# Side-chain replacements in a minibinder against a CheW-like protein

The target is a bacterial CheW-like domain-containing protein.

Target sequence: MSSATDLTALIEQPFDLLQELERRSRVAIAGRGTGDLPEEWVGIGFRIGDERFVASRDEVREVLMLPDSITRVPGSKRWVLGIANLRGHLLPLIDLKLFLGSGRTPLRRVSRVISVNHRDVPAGLVVDEVLGFRRFLDSEYSEEWPETVVRCDRFIRGAYRRGQDVWPVFGLYELLESSSFLQAAAD

Starting minibinder: MESIKEKIEKIIKELKKFSEDLIARLLVLFAKSLIKKGEYDEKEFEKLVKLYEKYEEQKKKEKQ

Computed backbone of the complex, before any changes:
């Protein structure tokens, strides 16, 4: 079986593209060494404004392109973009940066929807960019992280360090379960 | 013959059975905005109906 899947066939399927790039990275690592990487944590990197974060892979159902149309919902909070049909499922779409009080997310070709893998609260979070899979050892974890311009400390679960880069861990489930988020349709 | 307003009110009643569901709550807000305007644009009503039907389809699959 050839390992050279044509990446151009996946351009319109961003989660599949991310998964294939991650698979190729793991094959390259395995070919250079003999050991497993026990105790690793896997996340998906993303950008809010100019700042980078990771979310646990377990909290992400999929990464999607912005939909062609969004149905606006008068009376909802301003950070609710509306309701969209994404790959046959209705999701509320949320401007994550606006929810956090840091202004609207410009909707560009690199913007993505992170569909959160939450059992009870389905939602799609619009972010400025998705940066791919990130892998860290448990020993790279820290309970300290630098202050961010985006005010999100209440949702941060520590950070991982990769070289000089610090990757704050964004708790997507805690965001969706927060009282401020649950007031998206409040009268 | 049932008016558009009465149809919207029925949709709201059914959606309120899912009061913890964010999609249902947003659909109630959308439906209420149509009633509040007092003008029942057929295009906006059809949009509500299509969303409601998709939501009901989604809820049925979750029970299977």
């Amino acid at each position: 079986m050839s390992s050279a899947t044509d990446l151009t066939a996946l351009i319109e399927q961003p989660f599949d593209l991310l998964q294939e790039l991650e698979r190729r990275s793991r094959v390259a690592i395995a070919g250079r060494g003999t050991g497993d990487l026990p105790e690793e944590w896997v996340g998906i990197g993303f950008r809010i404004g100019d700042e980078r974060f990771v979310a646990s892979r377990d909290e992400v159902r999929e990464v999607l392109m912005l939909p062609d149309s969004i149905t606006r919902v008068p009376g909802s909070k301003r950070w609710v973009l509306g309701i969209a049909n994404l790959r046959g499922h209705l999701l509320p779409l949320i401007d994550l940066k606006l929810f956090l009080g840091s202004g609207r997310t410009p909707l560009r070709r690199v913007s993505r929807v992170i569909s959160v893998n939450h059992r009870d609260v389905p939602a799609g979070l619009v972010v400025d960019e998705v940066l791919g899979f990130r892998r860290f050892l448990d020993s790279e974890y820290s309970e300290e992280w630098p202050e961010t311009v985006v005010r999100c400390d209440r949702f941060i679960r520590g950070a991982y360090r990769r070289g000089q880069d610090v990757w704050p861990v964004f708790g997507l489930y805690e965001l969706l379960e927060s009282s401020s988020f649950l007031q998206a349709a409040a009268d | 013959m049932e008016s558009i307003k009465e149809k919207i009110e029925k949709i709201i009643k059914e959606l309120k059975k899912f009061s913890e569901d964010l999609i249902a709550r947003l659909l109630v807000l959308f439906a209420k905005s149509l009633i509040k305007k007092g003008e029942y644009d057929e295009k906006e009503f059809e949009k509500l109906v299509k969303l409601y039907e998709k939501y009901e389809e989604q809820k049925k699959k979750e029970k299977q």

All structures and binding outcomes here are predictions from modelling, not measurements.

## L22N/L26P

In the binder's second helix, L22 rests against target P92 and F181, and L26 against target V73, V80, I83 and A185. Replacing both is predicted to be severely damaging, and no reliable bound arrangement emerges. Asparagine brings polarity to a hydrophobic patch and proline disrupts helical hydrogen bonding, so either could be responsible. The starting design remains the current lead.

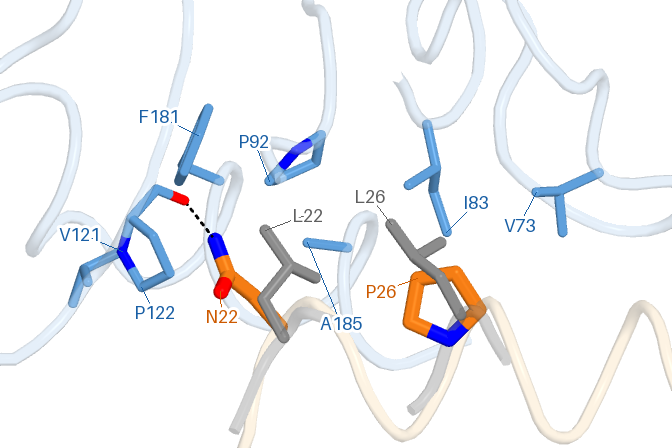
L22N/L26P near target I83, P92 and F181, with old side chains gray, new ones orange and target residues blue. These views use one predicted model apiece and draw its polar contacts as dashes; some don't hold up in repeat predictions, and the text doesn't count them.

## R25V/Q58T

Binder R25 hydrogen-bonds to the backbone of target L182 and touches A185. Q58, in the third helix, lies against target H89 and L90 and hydrogen-bonds to the L90 backbone. This variant ranks worse. V25 only grazes target residues 185–187, T58 has no lasting contact, and binder L22 and L26 lose some packing. The shorter side chains probably cannot reach the backbone partners, though their separate costs are unclear.

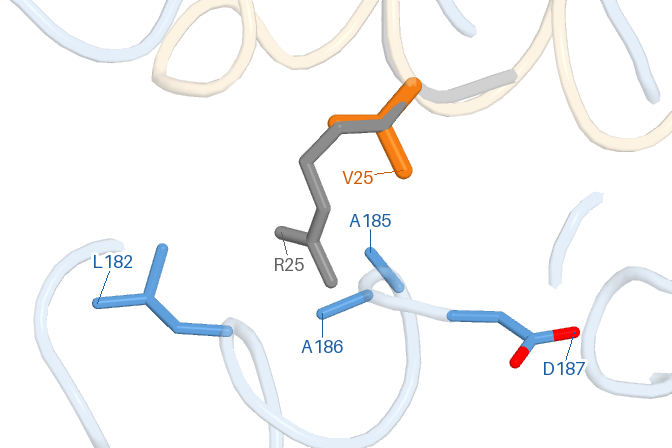
R25V beside target L182 and A185.

## I23A/R25W

Binder I23 sits against target L90 and P92, while R25 bonds to the target's L182 backbone. The modelled interaction gets much weaker with this pair. A23 retains only P92, and W25 touches A185 without the hydrogen bond. Lost hydrophobic packing, the bulky indole or both may explain the decline.

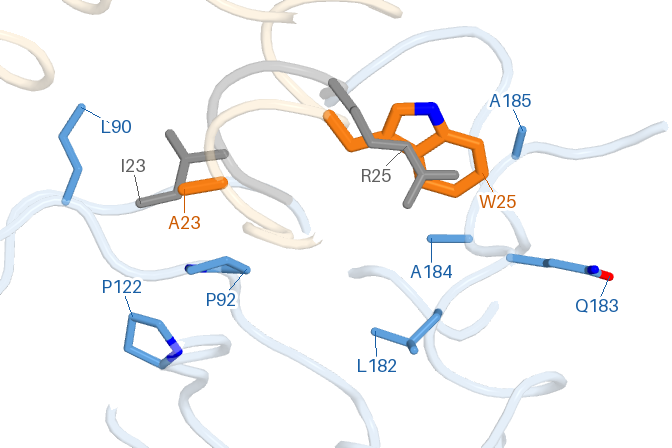
I23A/R25W with target L90, P92, L182 and A185.

## L29A

Binder L29, in the second helix, contacts target V73, S76 and A185. Trimming it to alanine is predicted to be advantageous, and this variant becomes the current lead. A29 meets target G75 and A185. Binder I23 gains target P122 and binder L26 gains P92 and A184, although binder L27 and F30 lose I83 and T71, respectively. A small side chain may let the helix settle more favorably between the target's loops.

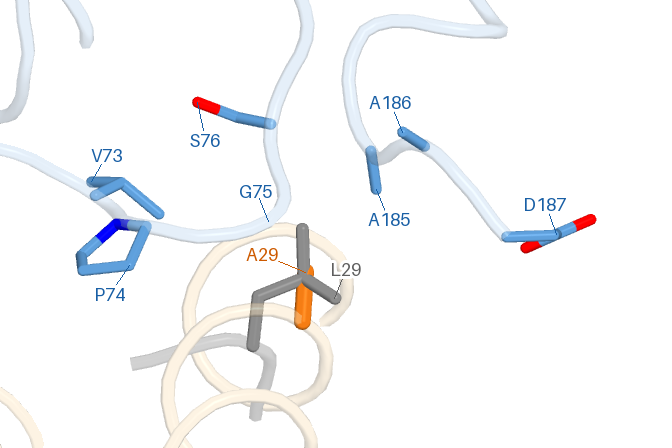
L29A among target V73, G75, S76 and A185.

## L22Q

In the current lead, binder L22 nestles against target P92, V121 and F181. Glutamine is expected to reduce affinity sharply. The binder shifts, and Q22 merely brushes target P122, F181, L182 and A184. This single replacement suggests that the patch poorly accommodates a polar amide, which sheds water without gaining a hydrogen-bond partner.

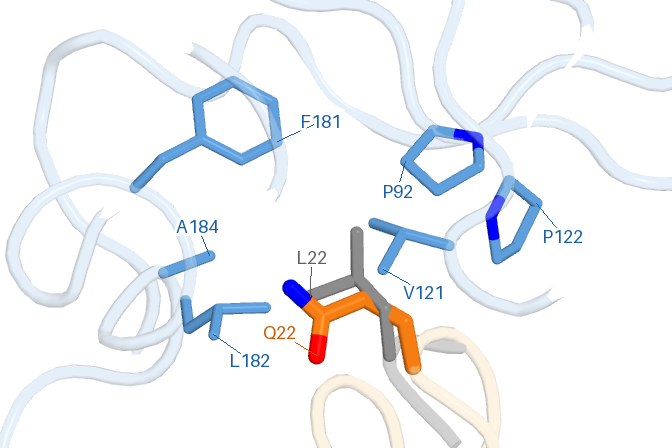
L22Q beside target P92, V121 and F181.

## L22F/K61R

Binder L22 contacts target P92, V121 and F181, whereas K61, late in the third helix, has no stable partner. The modelled interaction gets stronger, and both replacements join L29A in the current lead. F22 keeps the leucine's partners and adds target L182 and A184, while R61 hydrogen-bonds to the backbone of target G88. The ring plausibly fills the hydrophobic patch better and arginine offers more hydrogen-bond donors, but this variant cannot apportion the credit.

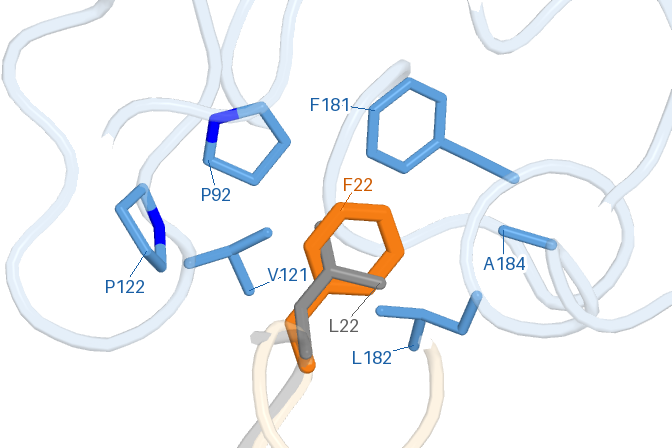
L22F with target P92, V121, F181, L182 and A184.

## M1G/Q58E

The binder's terminal M1 makes no persistent target contact, and Q58 bonds to the target's L90 backbone. The pair is predicted to be tolerated, without displacing the current lead. G1 stays uninvolved, while E58 keeps a hydrogen bond to L90 and also touches target H89. Glutamate's similar reach probably makes this possible.

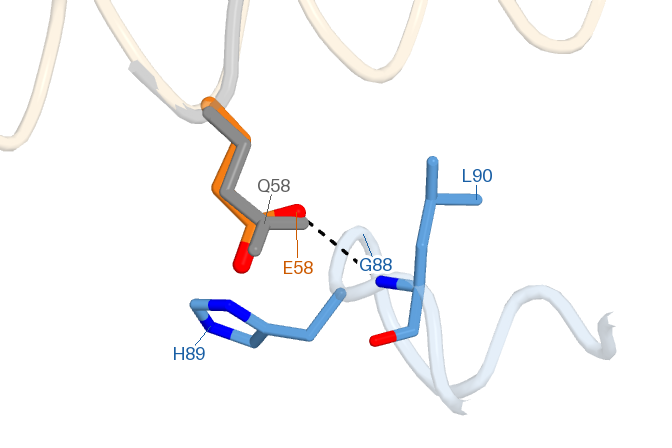
Q58E next to target H89 and L90.

## L51K

Binder L51, in the third helix, lies against target T71 and I83. With lysine here, the design ranks far worse. K51 contacts target N85 and L90 instead, and binder K54 and Q58 lose their hold on L90. A charged side chain seems unsuited to covering I83, and accommodating it apparently disturbs contacts along the helix.

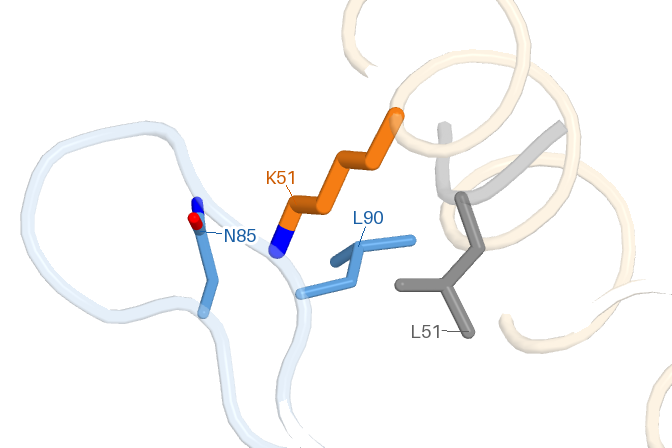
L51K near target N85 and L90, with the old binder superimposed on the new pose.

## F22L/G38D

Binder F22 spans target P92, V121, F181, L182 and A184, while G38 occupies a binder loop without steady target contact. Together the replacements are expected to reduce affinity. L22 reaches only P92 and F181, and D38 finds no partner. Since R61 is still present, this supports a contribution from the phenyl ring, although losing a flexible loop glycine could also matter.

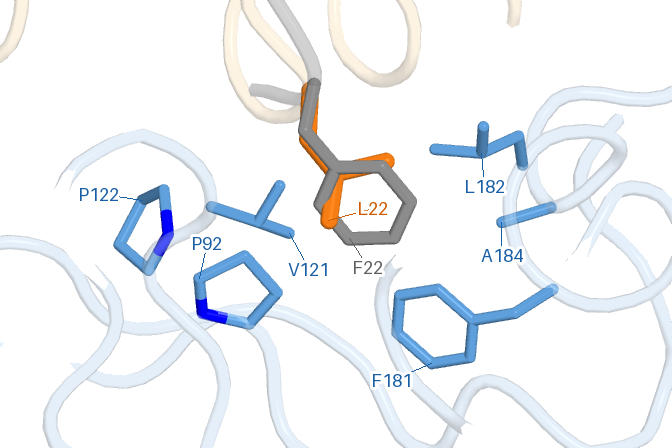
F22L against target P92, V121, F181, L182 and A184.

## Y55F/E62K

In the binder's third helix, Y55 skims target L90 and E62 has no regular partner. The variant ranks about level with the current lead, which is retained. F55 remains marginal and K62 unengaged, though binder Q58 gains packing against L90. Neither the hydroxyl nor the negative charge appears important.

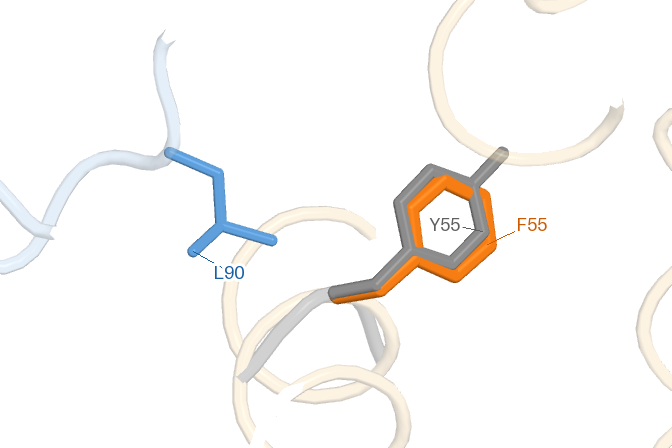
Y55F beside target L90.

## R25V

Binder R25 now only brushes target L182 and A185, without its original hydrogen bond. Valine leaves the modelled interaction essentially unchanged and is not carried forward. V25 grazes A185 alone. The earlier R25V/Q58T penalty may therefore have come from T58, or from losing a bond that R25 no longer makes.

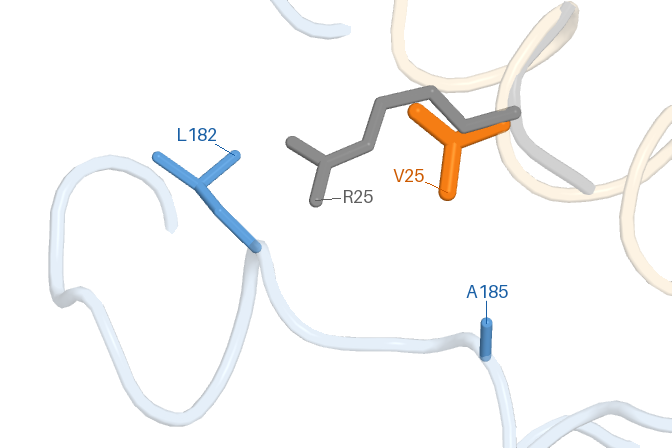
R25V near target L182 and A185.

## Q58E

Binder Q58, which bonds to the target's L90 backbone, is now replaced alone. Little change in affinity is expected, and the current lead keeps glutamine. E58 preserves a backbone hydrogen bond and lies against target H89 and L90. Both residues have a side-chain carbonyl oxygen that could accept such a bond, so reach may matter more than charge.

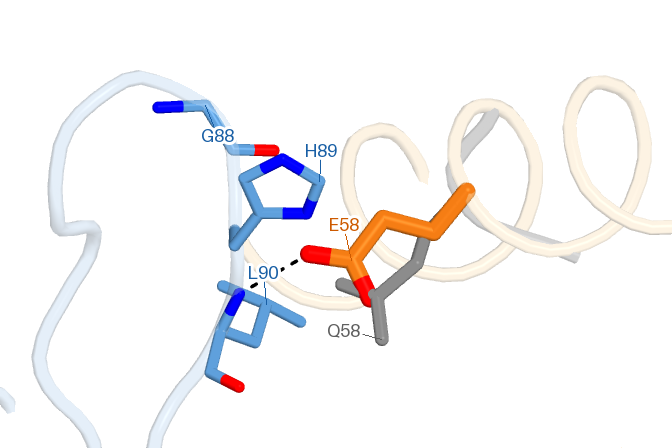
Q58E alongside target G88, H89 and L90.

## S33D/K43E

Binder S33, in the second helix, touches target P74, while K43, in the third, has no sustained contact. These replacements are predicted to be tolerated, and the current lead stands. D33 touches target P74 and G75, and E43 remains free. Both charges can probably stay solvated.

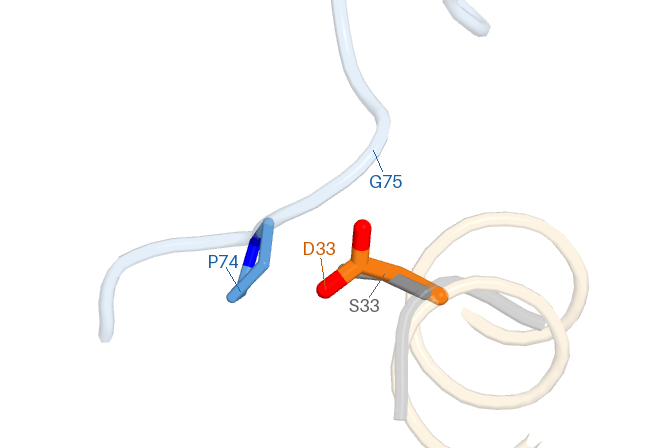
S33D at target P74 and G75.

## S33N

Binder S33, adjacent to target P74, becomes asparagine. The design ranks much the same, so serine stays. N33 adds target G75, as aspartate did, suggesting that this extra contact is worth little whether charged or neutral.

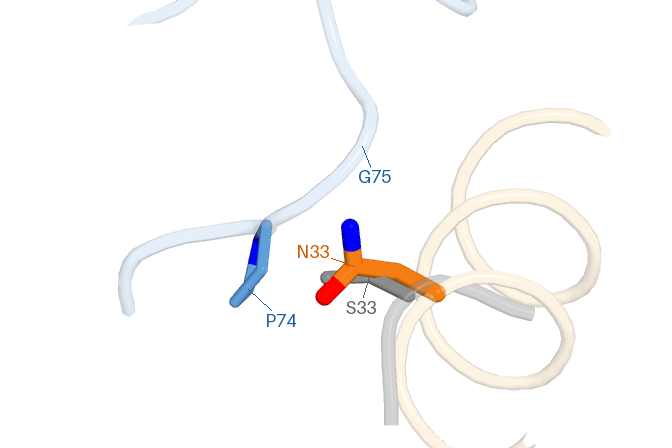
S33N at target P74 and G75.

## R25G

Glycine removes the binder's R25 side chain, which lightly touches target L182 and A185. The modelled interaction holds steady, and the current lead is unchanged. G25 has no lasting target contact, further evidence that this side chain is dispensable in the present arrangement.

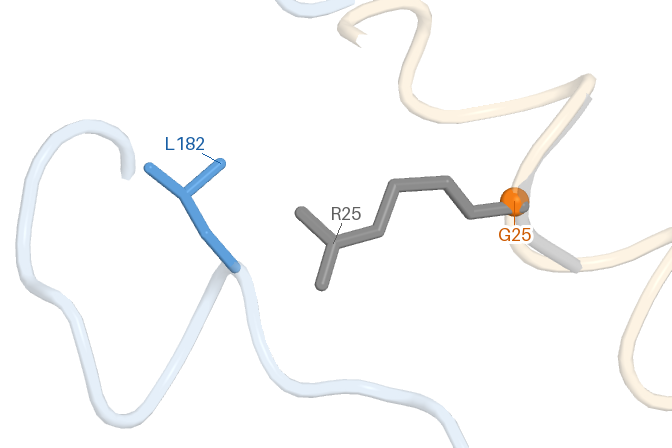
R25G near target L182.

## R25K/S33D

Binder R25 skims target L182 and A185, and S33 meets target P74. This combination is predicted to be tolerated, with no clear advantage. K25 grazes L182 and D33 again touches P74 and G75, consistent with both positions lying at a permissive rim.

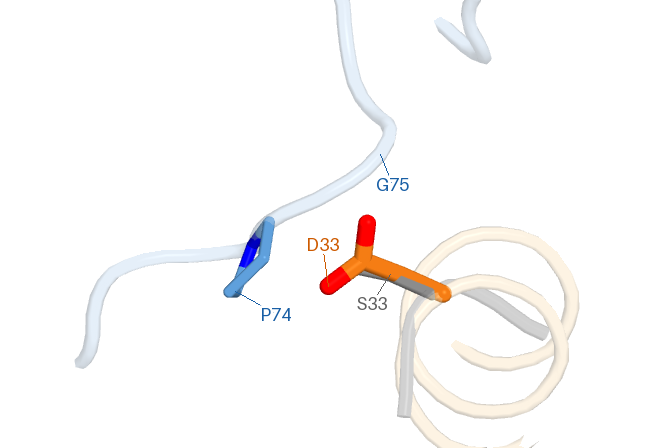
S33D beside target P74 and G75.

## What the target wants from a binder

The best design overall carries L22F/L29A/K61R and ranks better than the start, with a confidently predicted interface.

Final sequence: MESIKEKIEKIIKELKKFSEDFIARLLVAFAKSLIKKGEYDEKEFEKLVKLYEKYEEQKKREKQ

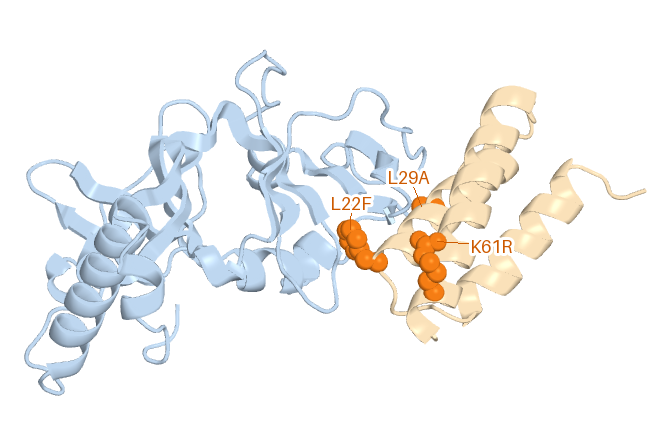
The final complex, with the target pale blue, the binder pale orange and side chains that differ from the start as orange spheres.

The predictions favor a hydrophobic core on the binder's second helix. F22 covers the target patch around P92, V121 and F181, I23 meets target L90, P92 and P122, and L26 lies against target V80, I83, P92 and A184. A small residue is preferred at binder position 29. Next to it, F30 contacts target V73 and P74 and forms a backbone-to-backbone hydrogen bond with P74, though it was never replaced.

On the third helix, the predictions favor leucine at 51, against target T71 and I83, and glutamine or glutamate at 58 to reach the target's L90 backbone. Binder R61 bonds to target G88, but its separate benefit is unproven. In this design, binder positions 25 and 33 accept varied side chains.

The clearest things to avoid are a polar amide at binder position 22 and lysine at 51. Proline at 26, alanine at 23, tryptophan at 25 and threonine at 58 are also suspect, although each appears only in a paired replacement.